The target was trehalose-6-phosphate hydrolase from Gammaproteobacteria.

Target sequence: MSPSVFYTYQKLIALRKQEAVLTWGDYQDLLPNSPVLWCYRREWKGQTLLVIANLSRETQPWQPGKMLGNWQLVMHNYEEASPQPCAMTLRPFEAVWWLQK

Starting minibinder sequence: QRKKFELTEKEKKLYRASKGDPEAYRLFQLLLFERGVAELIKEKNPDGYPDNEDIETLARLMLKLKQDDSEEAREEFDRFIEDLIN

Structure prediction before any mutation:
Amino acid sequence: MSPSVFYTYQKLIALRKQEAVLTWGDYQDLLPNSPVLWCYRREWKGQTLLVIANLSRETQPWQPGKMLGNWQLVMHNYEEASPQPCAMTLRPFEAVWWLQK
Amino acid sequence: QRKKFELTEKEKKLYRASKGDPEAYRLFQLLLFERGVAELIKEKNPDGYPDNEDIETLARLMLKLKQDDSEEAREEFDRFIEDLIN
């Protein structure tokens, strides 16, 4: 277990306090049939949260389709992550959160 | 008494699949916290974030797992998740 996991929880708690969409947003699983990727969104009063996570030890391709608009990268567990949700390869256990207001 | 909160079938599969890999399990726990605890918070406190009891409990359990990788600590976390879900 590493300090980064605990730090990541603290960041998520803080983000939830700042952004109502994390609590009140309508939840939708966008990849219900993937055995390794957990992709979902929440929407609230015009705001959208998008989350993608690779729950496997292998790199995994992700093809989200066209993501219109400008997204803000708000949380990620690797040191750097894509600033926009786009087609990409997710590293083992990589998770990324974006917000569109 | 809490209203019953259901995991999706995918989340049940992810829970079971992730328990055998500590890194997968930690990531599953984080994502379930985002979705599952949010739903519990909404049910209990429709006007905003509640008293942080569930969040503080989760933080304490994660700290215990970080400090003491034991079967007891894992079982306590699993009970918390199951109680949150059911």

All structures and binding effects described here were predicted by computation, not measured in the laboratory.

## Mutant 1

Under E23A, Q29R and A38S, all in the binder's second helix, predicted affinity for the target went up. A38 had simply rested against target T23, whereas the serine formed hydrogen bonds with the target's T23 backbone and R42. A23 stayed against target F93, and R29 lost the backbone hydrogen bond to target Y9. The added hydroxyl plausibly helped, although its effect was not isolated. All three substitutions were carried forward.

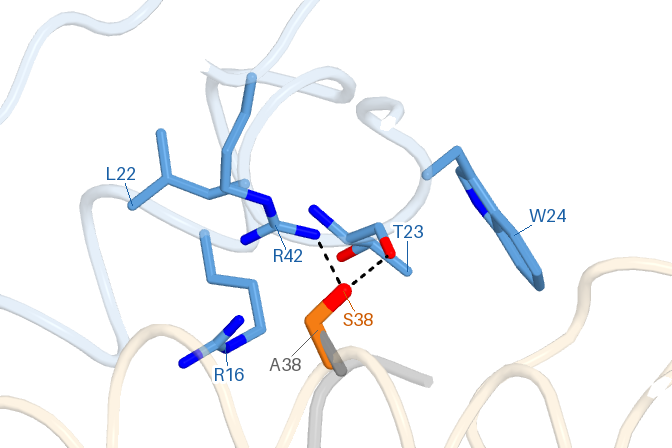
A38S, with the old side chain in gray, the new one in orange, and target R16, L22, T23, W24 and R42 in blue. Dashes in these pictures mark polar contacts in a single prediction; some don't hold up in repeat predictions, and the text doesn't count them.

## Mutant 2

Carrying D21F and S38V, the binder was expected to attach much less firmly than the best design so far. D21, in a binder loop, had formed a salt bridge with target R57, and S38 had hydrogen-bonded to target T23 and R42. Nonpolar side chains cannot supply these interactions, but the mutant could not be placed reliably on the target, so its contacts were unknown.

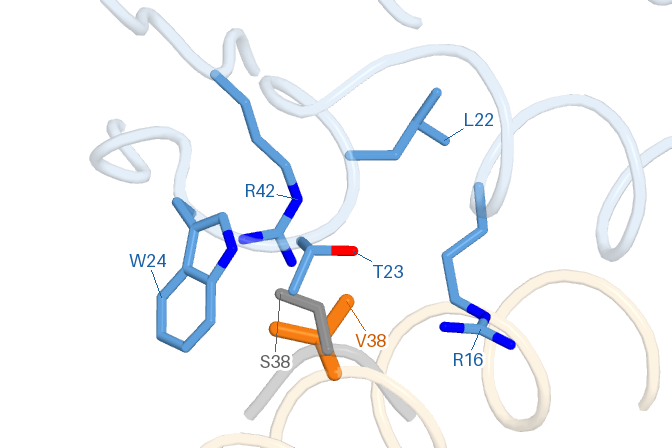
S38V, shown with target L22, T23, W24 and R42.

## Mutant 3

The modelled interaction between the target and the L30I, V37D, K66A variant benefited greatly. V37 had only touched target R16, while the negatively charged D37 added a salt bridge to it. I30 kept the contact with target W97 and also reached T8. In the third helix, A66 settled against target F6 and Y9, where lysine had found no lasting partner. Charge pairing and a closer nonpolar fit may both have contributed. This mutant became the best design so far.

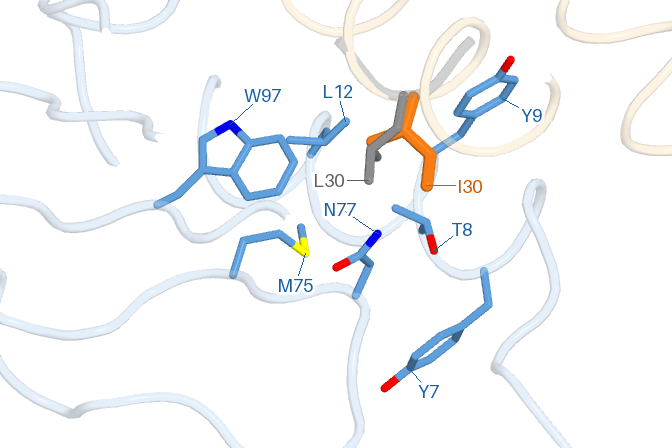
L30I among target T8, Y9, L12 and W97.

## Mutant 4

L27Q, R29L and F33Y made predicted binding much weaker. Q27 remained against target F93 and gained hydrogen bonds to the target backbone at N54, F93 and E94, which may not have repaid the cost of removing water from its amide. L29 only grazed target V5 and lost the backbone hydrogen bond to Y9. Y33, like phenylalanine, contacted target Y9, L12 and I13. The substitutions were dropped.

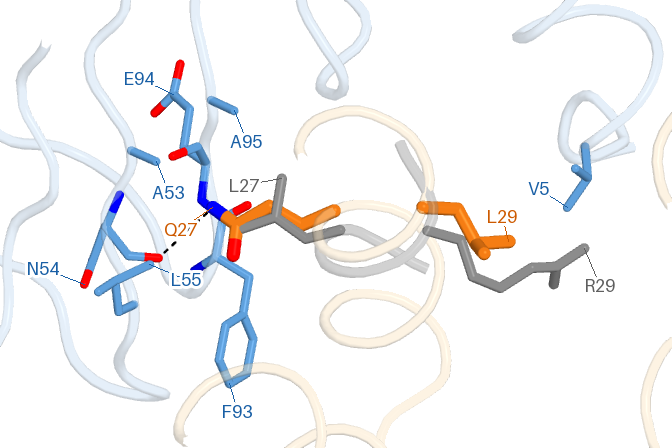
L27Q and R29L, shown with target V5, N54, F93 and E94.

## Mutant 5

Under I30F, F33V and E34Y, computed affinity fell sharply. Y34 reached target L22 and made backbone hydrogen bonds, but gave up glutamate's hydrogen bond to target Y40 and salt bridge with R42. The smaller V33 lost hold of target Y9, L12 and I13, while F30 left target W97 for Y9 and L12. The binder also shifted on the target, suggesting that the reshaped helix face no longer fitted as before.

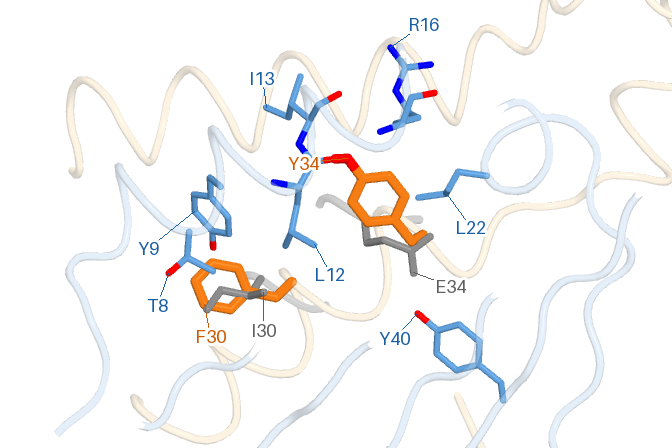
E34Y and I30F, shown with target T8, Y9, L12, L22 and Y40.

## Mutant 6

Carrying I30Y, D37Y and I41T, the binder was predicted to attach far less firmly. Y37 still touched target R16 but had no charge to pair with it. The shorter T41 scarcely reached that arginine, whereas isoleucine had lain against both it and target T23. Y30 added contacts with target Y9 and N77, so a wider reach at this position did not ensure a better design.

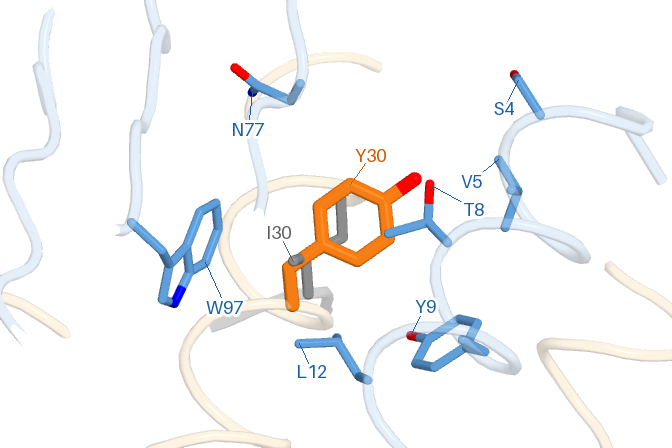
I30Y among target T8, Y9, N77 and W97.

## Mutant 7

The computed interaction between the target and the E11L, R26Y, E34L variant suffered. L34 made nonpolar contacts with target L12, L22 and W97 but could not keep glutamate's polar links to Y40 and R42, a possible cause of the decline. Y26 exchanged a hydrogen bond to the target's P3 backbone for one to T8, and lay against V5 and Y9. L11 still touched target W38.

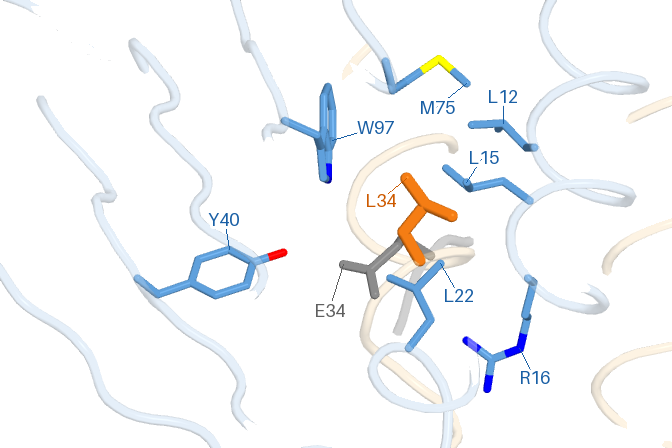
E34L, shown with target L12, L22, Y40 and W97.

## Mutant 8

E11F, F33M and S38Q made modelled binding much weaker. Q38 kept a hydrogen bond to target R42 but lost those to the L22 and T23 backbone, perhaps because glutamine was too long for the site. M33 retained target L12 and I13 and gained a backbone hydrogen bond to R16, but the aromatic contact with Y9 disappeared. F11 lay against target W38, as glutamate had.

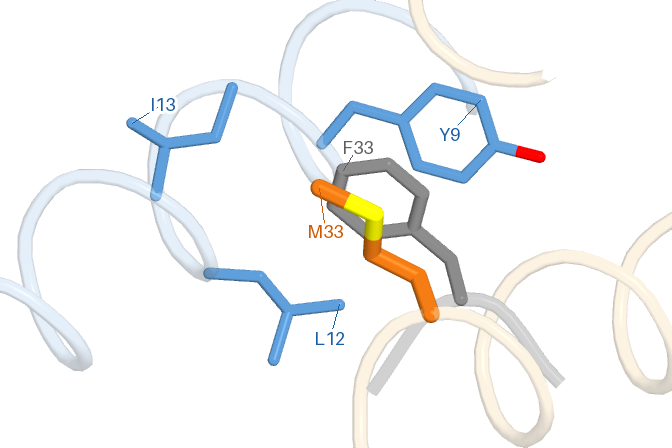
F33M beside target Y9, L12 and I13.

## Mutant 9

Under K42E, N45Y and Q67M, predicted affinity went down. Binder K42 had sat near the like-charged target R42, so reversing its charge might have seemed favorable. However, E42 found no stable partner and lost lysine's contacts with target T23 and W24. Y45, in the following loop, also lost target W24, and binder S38 no longer bonded to the target backbone. M67 remained against target F6.

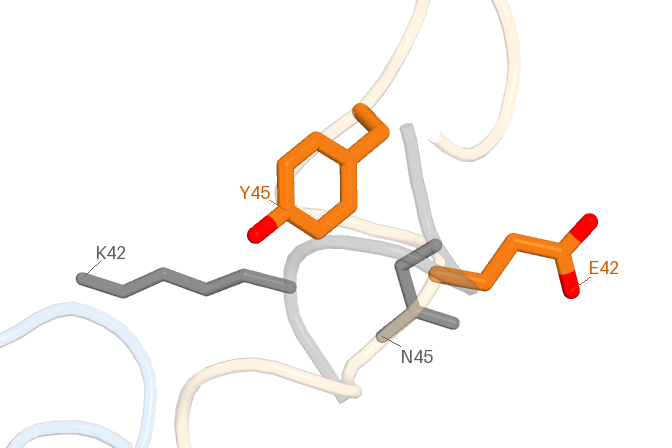
K42E and N45Y, with the old binder superimposed on the new pose and no target residue near enough to draw.

## Mutant 10

Carrying R29I and D37E, the binder was expected to hold the target much less firmly. E37 preserved the negative charge, yet it only brushed target R16 and formed no salt bridge, suggesting that side-chain length mattered as well. I29 lost the contact with target V5 and the backbone hydrogen bond to Y9. Either substitution could have accounted for the decline.

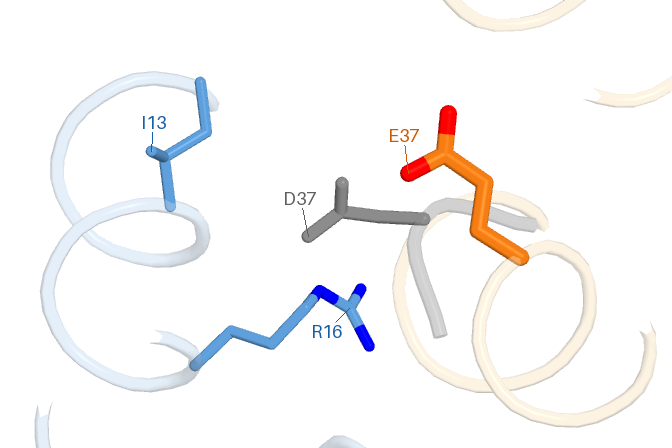
D37E beside target I13 and R16.

## Mutant 11

The predicted interaction between the target and the G36I, N45S variant benefited. The contacts did not readily explain this: neither residue at position 36 consistently touched the target, and S45 lay against target W24 as asparagine had. Elsewhere, binder E34 gained a hydrogen bond to target W97, and binder R29 lost its backbone bond to target Y9. Replacing a flexible glycine may have steadied the second helix. Both substitutions joined the best design so far.

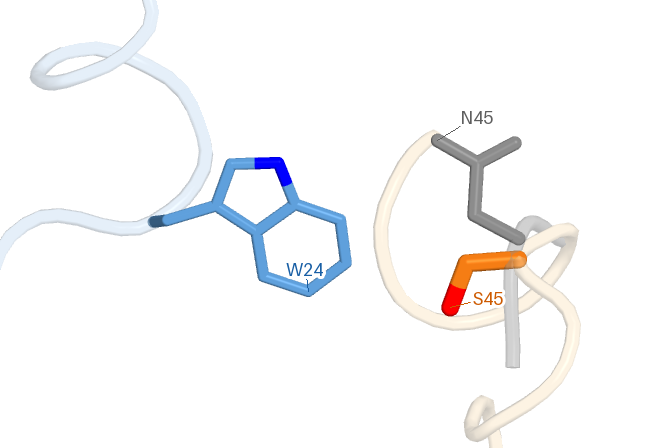
N45S beside target W24.

## Mutant 12

I30L, D37V and Q67N made computed binding far weaker. The first two restored starting residues. V37 touched target I13 and R16 without a salt bridge, and L30 contacted target L12 in place of T8 while keeping W97. The shorter N67 hardly reached target F6. Binder E34 and S38 formed new polar links to target R16, but these apparently did not compensate.

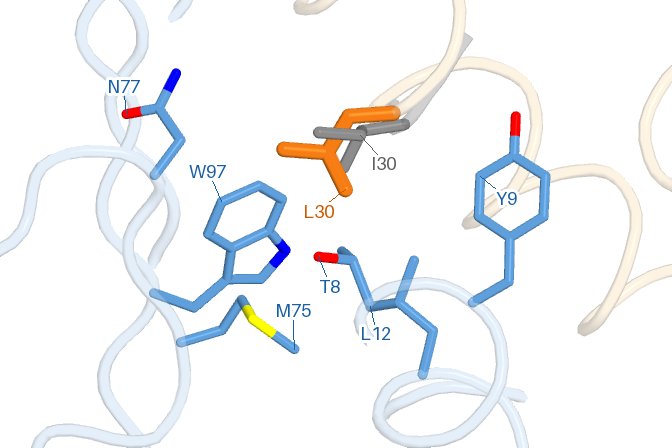
I30L among target T8, L12 and W97.

## Mutant 13

Under A23K, L27V and I41E, predicted affinity held roughly steady. K23 kept target F93 and added Y78, while the smaller V27 only skimmed target N77, F93 and A95. E41 preserved isoleucine's contacts with target R16 and T23 and added a salt bridge to the arginine. Gains and losses may have cancelled, or each change may have mattered little. The substitutions were not retained.

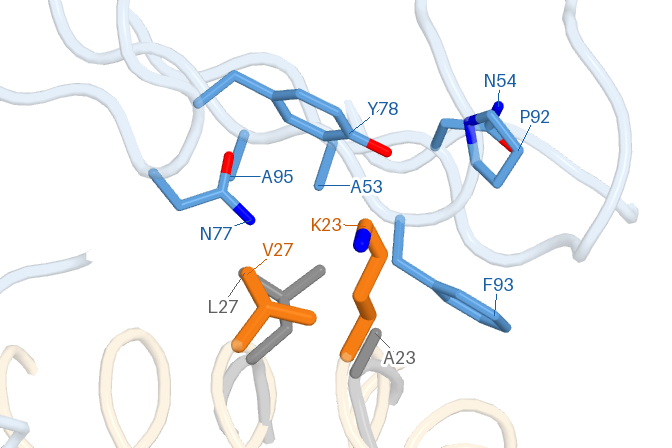
L27V and A23K, shown with target N77, Y78, F93 and A95.

## Mutant 14

Carrying A23E, R29Q and D37V, all returns to the starting sequence, the binder was predicted to attach much less firmly. E23 still touched target F93, and Q29 traded contact with target V5 for a backbone hydrogen bond to Y9. V37 lost the salt bridge with target R16, and in the first helix binder K10 lost its own with target D29. These missing charge pairs were a plausible cause.

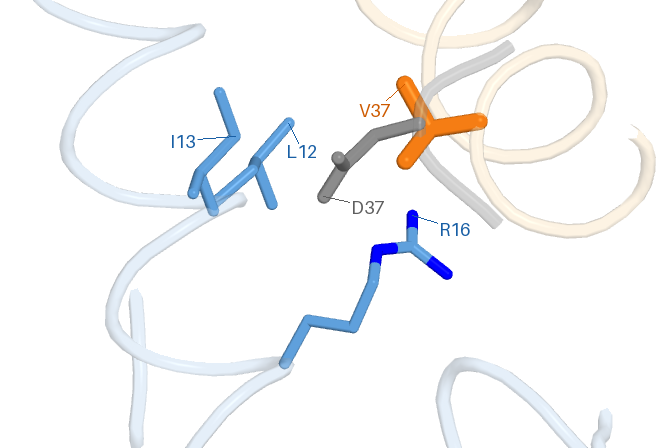
D37V beside target L12, I13 and R16.

## Mutant 15

The modelled interaction between the target and the K10M, R29Y, M62I variant suffered greatly. M10 kept lysine's contacts with target W38 and L55 but, lacking an amino group, lost the salt bridge with target D29 and the hydrogen bonds to the L31 and L37 backbone. Y29 and I62 still touched target V5 and Y9, respectively. The contacts therefore pointed to position 10, although it was not changed alone.

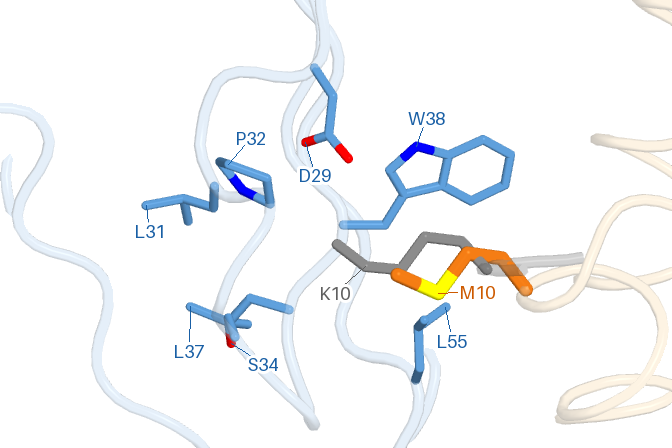
K10M, shown with target D29, L31, L37, W38 and L55.

## Mutant 16

K13N, D37S and K42N made predicted binding much weaker. The neutral S37 lost the salt bridge and nearly all contact with target R16, and N13 no longer reached target P35. N42 removed the like-charge pairing with target R42 and kept W24, but lost T23. Binder S38 also lost its hydrogen bond to target R42. Any relief from repulsion appeared to be outweighed.

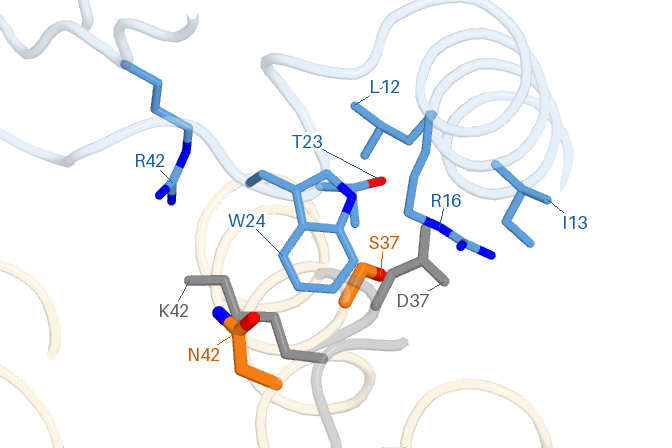
K42N and D37S, shown with target R16, T23, W24 and R42.

## Mutant 17

Under A23E, I30L and D37V, computed affinity dropped steeply. L30 kept target T8 and W97 and added Y9 and L12, while E23 stayed against target F93. V37 again could not pair with the charge of target R16, and binder K10 lost its salt bridge with target D29. D37V was common to mutants 12, 14 and 17, which strengthened the inference that the aspartate mattered.

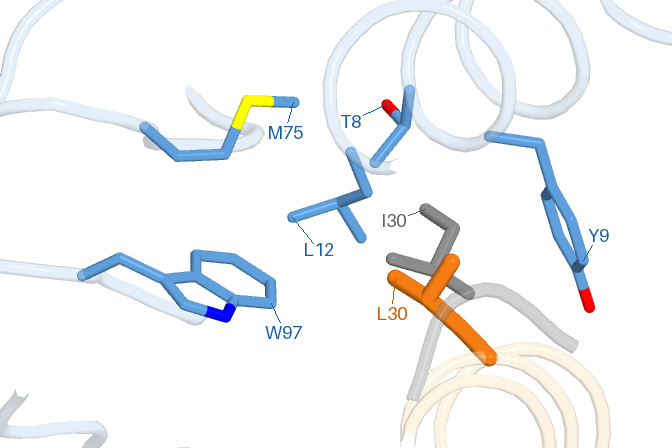
I30L, shown with target T8, Y9, L12, M75 and W97.

## Mutant 18

Carrying E11T, A24L and L27Y, the binder was expected to attach far less firmly. E11 had contacted target W38, and both A24 and L27 had lain against target F93. Larger side chains may have crowded that ring, but no dependable model of the complex was obtained to support this explanation.

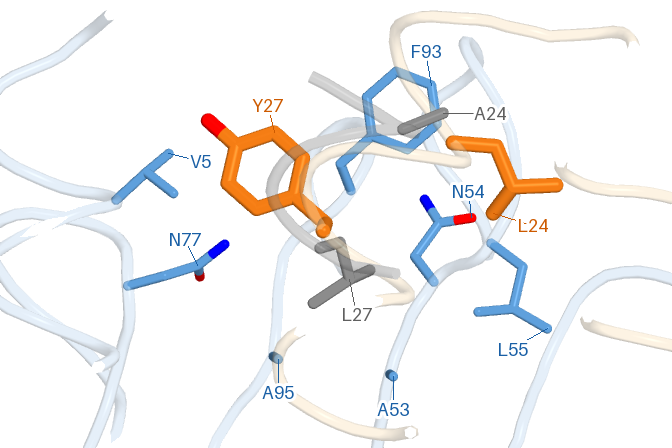
L27Y and A24L, shown with target A53, L55, F93 and A95.

## Final design

Mutant 11 was the best design overall, with predicted binding far stronger than that of the starting binder. It carried E23A, Q29R, L30I, G36I, V37D, A38S, N45S and K66A.

Final sequence: QRKKFELTEKEKKLYRASKGDPAAYRLFRILLFERIDSELIKEKSPDGYPDNEDIETLARLMLKLAQDDSEEAREEFDRFIEDLIN

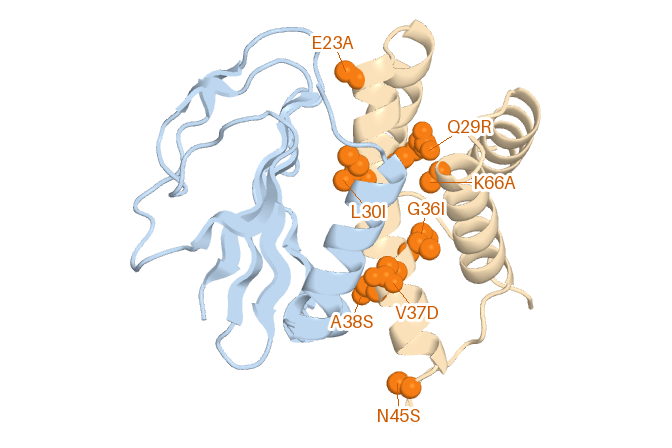
The final complex, with the target in pale blue, the binder in pale orange and the side chains that differ from the start as orange spheres.

## What the target wanted from a binder

Because substitutions were always made in groups, preferences at single positions remained inferences. The predictions favored an interface carried by the binder's second helix, with a nonpolar stretch followed by a polar one. In the first, binder I30 met target T8 and W97, binder L31 met target W38 and W97, and binder F33 covered target Y9, L12 and I13. In the second, they favored glutamate at 34 for hydrogen bonds to target Y40 and W97, aspartate at 37 for a salt bridge with target R16, and a small serine at 38 for target R42 and the L22 and T23 backbone.

Around this core, the predictions favored lysine at binder position 10 opposite target D29, modest nonpolar side chains at 23, 24 and 27 around target F93, and long side chains at 41 and 42 against target T23. Alanine at 66, facing target F6 and Y9, and isoleucine in place of glycine at 36 each accompanied a predicted gain.

The predictions disfavored designs that removed the charge of binder K10 or E34, replaced D37 even with glutamate, enlarged S38, put aromatic rings at 30, or added bulk at 24 and 27 beside target F93. Extra contacts elsewhere generally did not rescue predicted binding once the key polar interactions were lost.